The target is the endoribonuclease YbeY from Alphaproteobacteria: MIESLVEDEGWFEALPGLEGLVGDCLSAAASAEPALDREIALLFCDDAAIMELNSRFRGKDRPTNVLSFPSGQEKGFLGDIAIARETCLAEAADKNIPLRDHAAHLIIHGMLHLIGYDHETEGEAAVMERREAEILRAMGIAHPYGGE

The starting design is a 94-residue minibinder: MKFSEKTINNIVSRVAAILLEAETPGTKKVIEDVLKILKEQLQEGKSYLKINYKLKMKIKNNVKDKKDKEKLMKKLKEGLRVLIEYQKKIFKQN

Folding the sequences together gives this model.
């Protein structure tokens, strides 16, 4: 189960059918990675909110489009994902792709982080990107390189 | 989040002290409700993001005066730094 927490109401206008997309992302991702068949909360927010989260929890000053917060629990609630509207829109425009496709990619990226995927090294990045592409392909979405 | 009842009570007390700095006659009930929700969510092991969302929505939906709402939101942000202190280890993985 994935719960959509829409803090930034601008998301409803930007991404009609948001809850259907979230369900499709979980279904595709859990088919590929059964460890994702757990409770996830997905926060749809703005850049200000996600920058505050990034600053407070990571001490990072990098721009970010998505953050993942593993619960640390062995069962039940897996964790949270936060996704920022303005950055997601800008990136989709830069890549000349539908926002729906870019948002799906970022959601799946966040889900893989919850179960331990990482991209701190080139080897880790390649593994994670290949997995993202596999899941997105199952949804009929082309994997955009560098759309992390 | 797997906090003891003692830790939960400490978190709630520290957040209460900060939120009460923004108390007005119009926010008194909302502050009480926010603190009850905070305690319940911590007892249920809910994440920071879920707690933050619920508390923000409680204030947004139940404080009519714009100035009261803004002041209380600012204090909520400050108060929830207490919870972040306890949760830092969980986010080291990202």
């Amino acid at each position: 189960m994935i719960e959509s927490l829409v803090e930034d109401e601008g998301w409803f206008e930007a991404l009609p059918g948001l809850e259907g997309l979230v369900g499709d992302c979980l279904s595709a991702a859990a088919s590929a990675e059964p460890a994702l068949d757990r409770e996830i909360a997905l926060l749809f927010c703005d850049d200000a909110a996600i920058m505050e989260l990034n600053s407070r929890f990571r001490g990072k000053d990098r721009p970010t489009n998505v953050l993942s917060f593993p619960s640390g629990q062995e069962k039940g609630f897996l964790g949270d994902i936060a996704i920022a509207r303005e950055t997601c829109l800008a990136e989709a425009a830069d890549k000349n792709i539908p926002l729906r496709d870019h948002a799906a990619h970022l959601i799946i990226h966040g889900m893989l982080h919850l179960i331990g995927y990482d991209h701190e090294t080139e080897g880790e990045a390649a593994v994670m990107e290949r997995r993202e592409a596999e899941i997105l392909r199952a949804m009929g979405i082309a994997h955009p390189y560098g759309g992390e | 989040m797997k906090f003891s009842e003692k830790t939960i009570n400490n978190i709630v007390s520290r957040v209460a002290a900060i939120l009460l700095e923004a108390e007005t006659p119009g926010t008194k009930k909302v502050i009480e409700d926010v603190l009850k929700i905070l305690k319940e969510q911590l007892q249920e092991g809910k994440s920071y993001l879920k707690i933050n969302y619920k508390l923000k929505m409680k204030i947004k939906n139940n404080v009519k005066d714009k100035k009261d709402k803004e002041k209380l939101m600012k204090k909520l942000k400050e108060g929830l730094r207490v919870l972040i202190e306890y949760q830092k280890k969980i986010f080291k993985q990202n």

The site on YbeY combines a helix bearing E52, L53, R56 and F57 with strands bearing L5, L43 and F69. The target's E3, E7, E9, E39 and D80 add negative charge. All structures and binding outcomes described here are computed, not measured.

From the binder's helix 3, Y48 rests against target L53 and F57, L49 against L43, L53, F69 and D80, and Y53 against L5 and E7. Its K50, K56 and K60 form salt bridges with target glutamates, and S47, in the preceding loop, hydrogen-bonds to target D80. The binder's helix 4 presents K77, R81, I84 and F91 toward the target helix.

Carrying Y48V and Y53V, the predicted complex appears less stable than that of the starting design, which remains the current lead. These helix 3 tyrosines cover separate target patches, L53 and F57 for one and L5 and E7 for the other. Valine has less reach and is less suited to a helix. However, the variant cannot be placed reliably on the target, so its contacts are unknown, and neither replacement can be blamed alone.

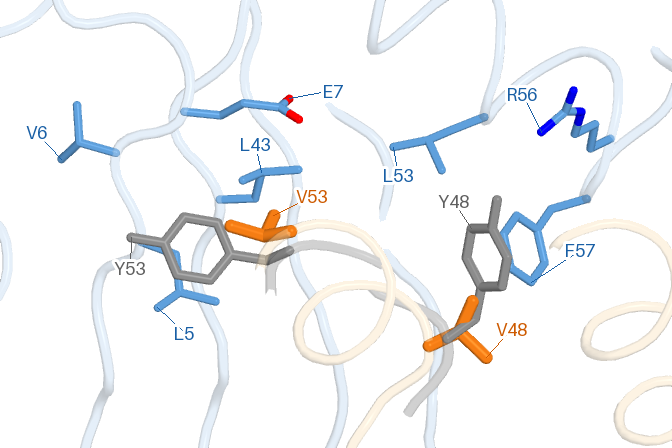
Binder replacements Y48V and Y53V, with old side chains in gray, new ones in orange, and target residues including L5, E7, L53 and F57 in blue. In every panel, a dashed line is a polar contact in that particular model; the discussion ignores those that don't recur across predictions.

As a result of K77S, predicted affinity is neither gained nor lost, and the starting design stays. On helix 4, K77 forms a salt bridge with target E52 and a backbone hydrogen bond to target R56, whereas serine only grazes E52. The salt bridge may be worth little overall, as is common when water competes for both charges.

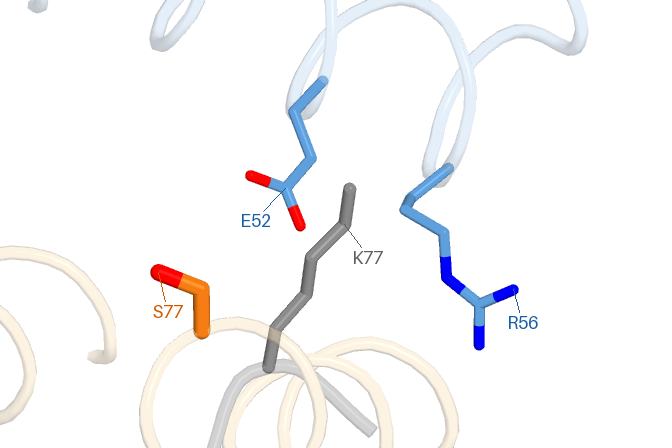
Binder replacement K77S beside target E52 and R56.

Per the model, F91Y probably leaves recognition of the target intact, and it is not adopted here. Near the end of helix 4, F91 lies against target F57 and F69. Tyrosine adds a hydroxyl to the ring and keeps only the F57 contact, which suggests that touching F69 from this position is dispensable.

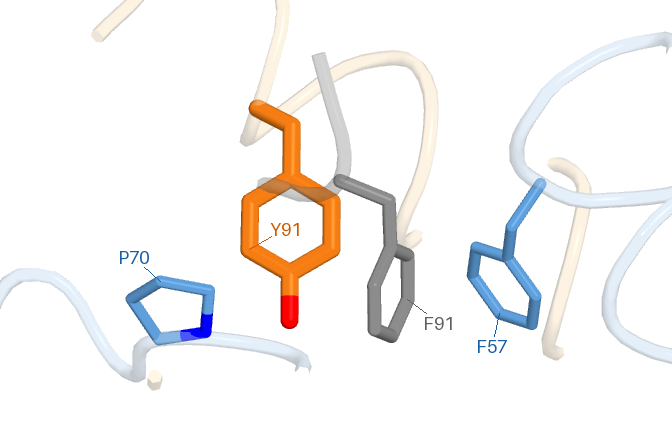
Binder replacement F91Y near target F57 and P70, with the old binder laid onto the new pose.

Against the target, the variant with K77L and I84A is predicted to perform better than the current lead, and both replacements are carried forward. Leucine gives up the salt bridge to target E52 but keeps the backbone hydrogen bond to R56. Alanine, also on helix 4, meets target R56 and F57 as isoleucine does, and binder Y48 gains a hydrogen bond to R56. The smaller side chain might let that arginine settle more comfortably, but the two replacements cannot be judged separately.

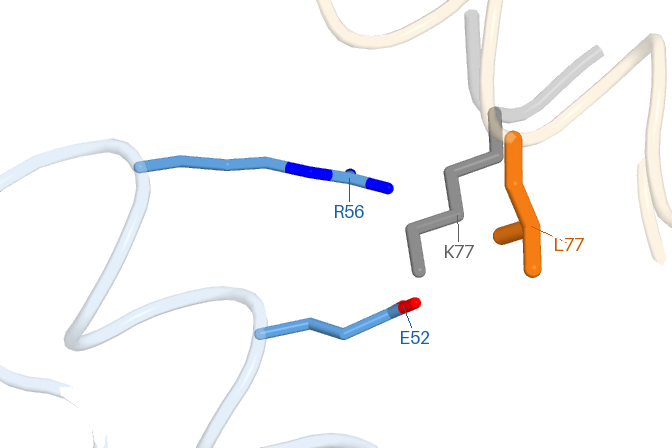
Binder replacement K77L beside target E52 and R56.

Versus the current lead, the variant with K50G and L80K is predicted to bind worse and is set aside. Binder K50 pairs with target E3 and leans on A41 and F77, while glycine merely brushes L5 and D80. Binder L80 grazes target R56, and lysine there finds no lasting partner. New salt bridges from binder K46 and K54 to target E39 and E3 appear, but Y48 loses its hydrogen bond to R56. Glycine may loosen helix 3, the added lysine may be unwelcome near the arginine, or both.

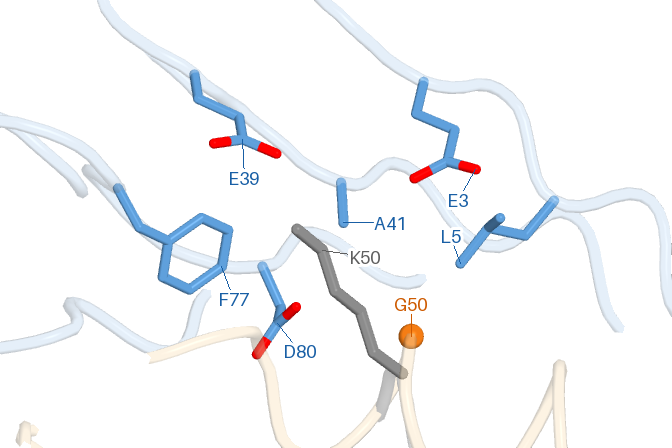
Binder replacement K50G among target E3, L5, E39, A41, F77 and D80.

When introduced into the binder that now carries L77 and A84, F91Y improves predicted binding and joins the current lead. The ring again keeps target F57 and leaves F69. This time, binder K56 gains a salt bridge with target E52, and binder K88 gains a hydrogen bond to the backbone of target R56. The benefit may therefore be indirect. A replacement that is neutral in one background can be worth retesting in another.

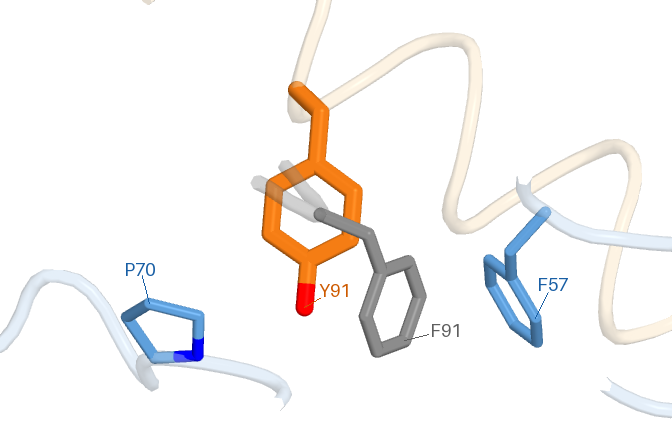
Binder replacement F91Y with target F57 and P70, the old binder superimposed on the new pose.

Carrying Q87Y, the modelled complex appears more stable than that of the current lead, so the tyrosine is kept. Glutamine at this helix 4 position hardly reaches target F57, while tyrosine packs against it. An aromatic ring offers a broader nonpolar face than an amide, which plausibly explains the gain.

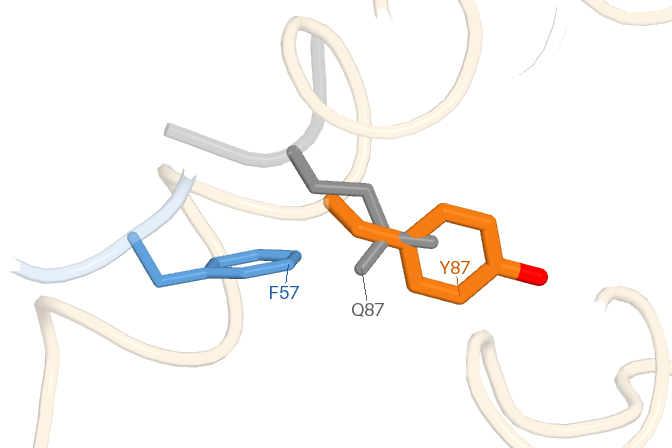
Binder replacement Q87Y next to target F57.

As a result of K50L, computed affinity is essentially unchanged, and the current lead keeps its lysine. The salt bridge to target E3 gives way to nonpolar contact with target L5. Elsewhere, binder Y91 picks up target S71 and F77, while binder K56 loses its pairing with E52. These exchanges seem to cancel, so position 50 need not be charged in this background.

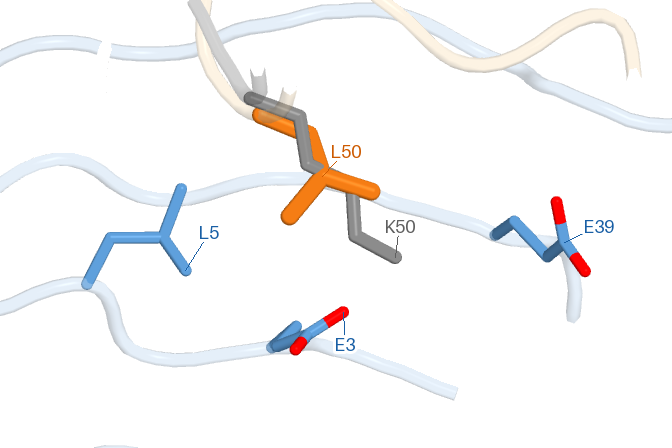
Binder replacement K50L with target E3, L5 and E39.

Per the model, Y87F together with Y91I probably leaves recognition as it is, and neither is retained. Phenylalanine at 87 still covers target F57. In the current lead, Y91 now touches target F57, F69 and P70 and hydrogen-bonds to D80. Isoleucine instead meets F57, R58, L67 and F69, with a backbone hydrogen bond to R58. The binder shifts, bringing its K92 to target S68 and H113 and taking its K88 off F57, apparently an even trade.

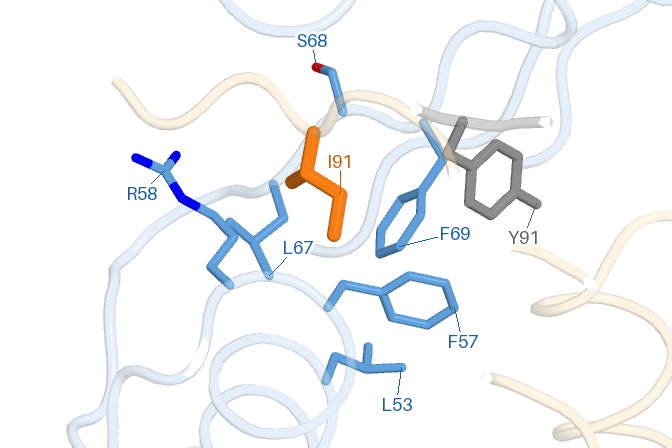
Binder replacement Y91I among target F57, R58, L67 and F69, with the old binder laid onto the new pose.

Against the target, the variant with L77S and Y91K is predicted to outperform the current lead and takes its place. Where L77 simply rests on target E52, serine hydrogen-bonds to E52 and R56 and adds a backbone hydrogen bond to R56. Lysine at 91 surrenders the tyrosine's contacts without making stable ones of its own, and binder K50 gains contact with target F77. The serine's bonds are a tempting explanation, but serine is neutral in the starting design and is not tested alone here.

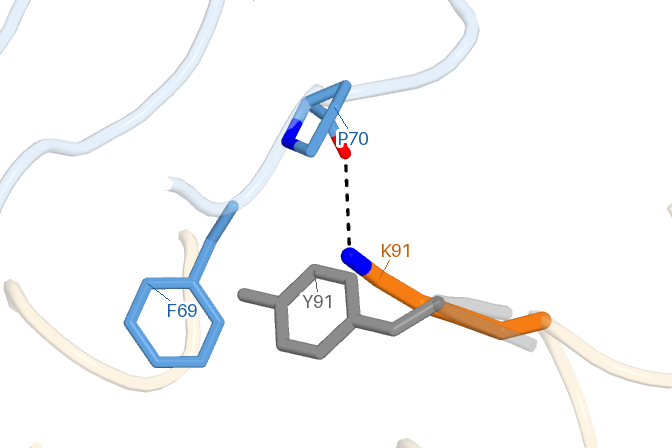
Binder replacement Y91K near target F69 and P70, with the old binder laid onto the new pose.

Versus the current lead, L80W is predicted to bind far worse and is dropped. Leucine and tryptophan alike only skim target R56. Binder K88 gains contact with R56, but binder N52 loses a hydrogen bond to target E7, and binder K56 loses its salt bridge to E52. The contacts at position 80 do not explain so large a loss, though the bulky ring might disturb how helix 4 sits against helix 3.

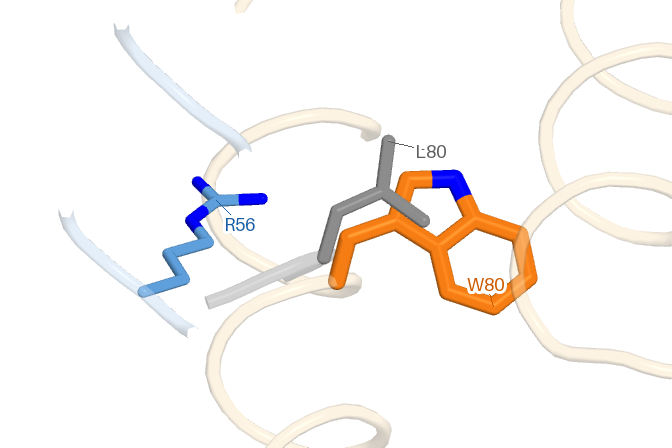
Binder replacement L80W beside target R56.

When introduced into this binder, A84T impairs predicted binding, so alanine stays. Both residues lie against target R56 and F57, but the hydrogen bond from binder N52 to target E7 disappears. Threonine, like the original isoleucine, branches close to the backbone and may fit this spot less easily than a methyl group does.

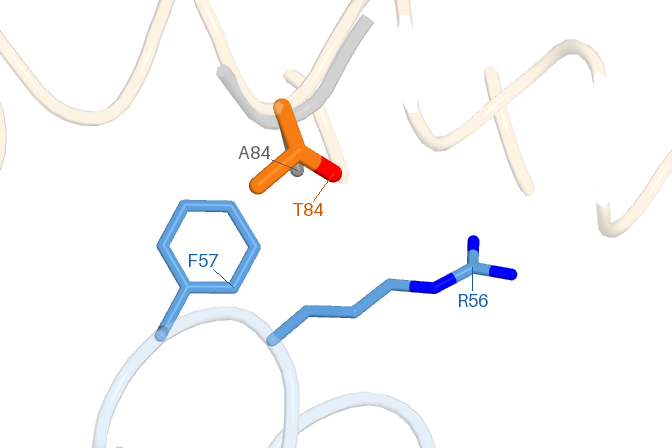
Binder replacement A84T against target R56 and F57.

Carrying S47P and K50L, the predicted complex appears far less stable than that of the current lead, and the pair is rejected. Proline still touches target F77 and D80 but cannot donate serine's hydrogen bond to D80. Leucine exchanges lysine's contacts with target E39, A41 and F77 for L5. The binder moves, its N52 releasing target E7 and its Y53 releasing V6. Since K50L alone is neutral in an earlier lead, proline is the likelier cause, though this variant does not isolate it.

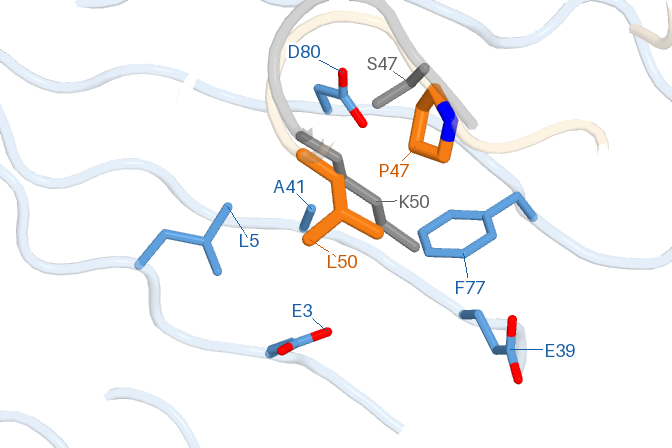
Binder replacements S47P and K50L with target L5, E39, A41, F77 and D80.

As a result of Y53R, much of the predicted affinity is lost, and the tyrosine is retained. Its ring spreads over target L5, V6, E7 and L43, whereas arginine makes only glancing contact with V6 and E7. The pose changes, and the hydrogen bonds from binder N52 to target E7 and from binder S77 to target E52 break. A positive charge near E7 seems a poor substitute for a ring covering this largely nonpolar patch.

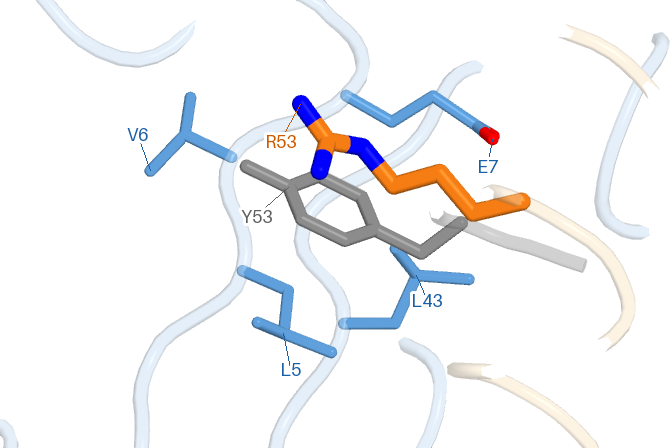
Binder replacement Y53R with target L5, V6, E7 and L43.

Per the model, L49Q with R81Q probably impairs recognition severely, and the current lead stands. Glutamine at 49 keeps target L53, F69 and D80 but loses L43. At 81, glutamine removes a positive charge close to target R56 but also gives up a hydrogen bond to S55. Binder Y87 comes off target F57 as well. Placing a polar amide among hydrophobic residues at 49 is a plausible cost, although the change at 81 may contribute.

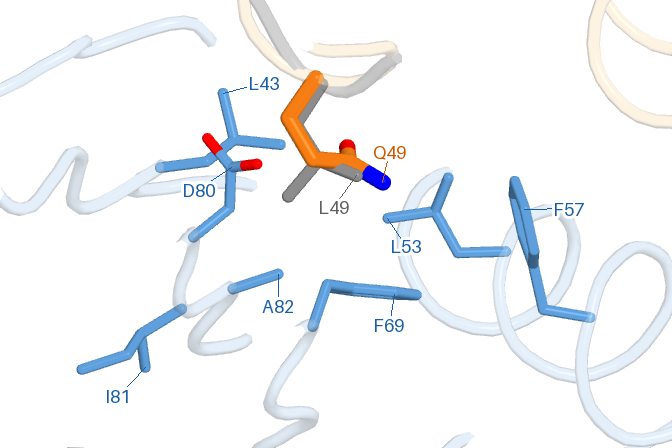
Binder replacement L49Q among target L43, L53, F69 and D80.

Against the target, the variant with S47N and L49Y is predicted to perform far worse than the current lead and is not kept. It alters both the serine bonded to target D80 and the leucine seated among target L43, L53 and F69. No reliable arrangement of the complex emerges, so crowding by the larger side chains is only a guess.

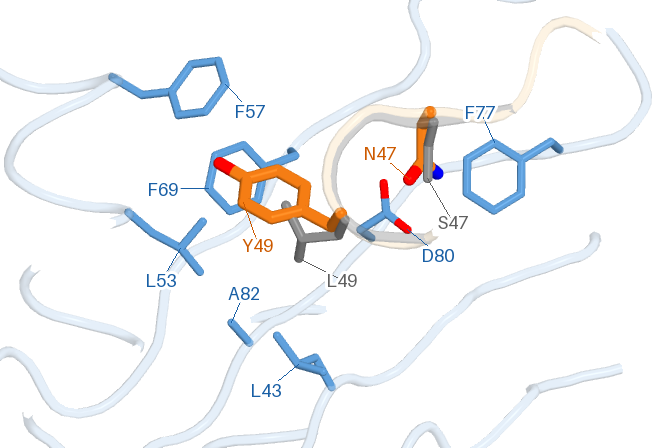
Binder replacements S47N and L49Y near target L43, L53, F69, F77 and D80, with the variant laid onto the earlier design's pose.

The best design overall carries K77S, I84A, Q87Y and F91K and is predicted to bind far better than the start, in a confidently modelled complex: MKFSEKTINNIVSRVAAILLEAETPGTKKVIEDVLKILKEQLQEGKSYLKINYKLKMKIKNNVKDKKDKEKLMKKLSEGLRVLAEYYKKIKKQN

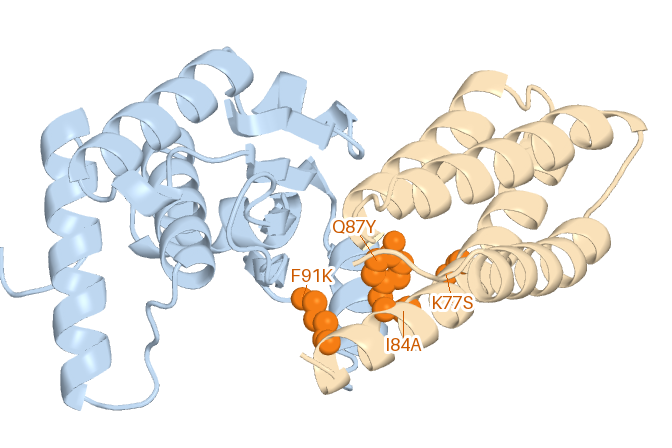
The final complex, with the target in pale blue, the binder in pale orange, and side chains that differ from the start as orange spheres.

The predictions favor a binder that covers YbeY's nonpolar patches from helix 3. The clearest case is tyrosine at 53, over target L5, V6 and L43. Paired replacements also support keeping tyrosine at 48, leucine at 49, and the loop serine at 47 that bonds to target D80. Lysines at 50, 56 and 60 complement the target's glutamates, although 50 can accept leucine.

On helix 4, the predictions favor a small residue at 84, an aromatic ring at 87 against target F57, and serine at 77 bonding to target E52 and R56, in combination with lysine at the tolerant position 91. They disfavor arginine at binder position 53, tryptophan at 80 and threonine at 84. With less certainty about individual blame, they also argue against proline or asparagine at 47, valine at 48 and 53, polar or bulky residues at 49, glycine at 50 and lysine at 80.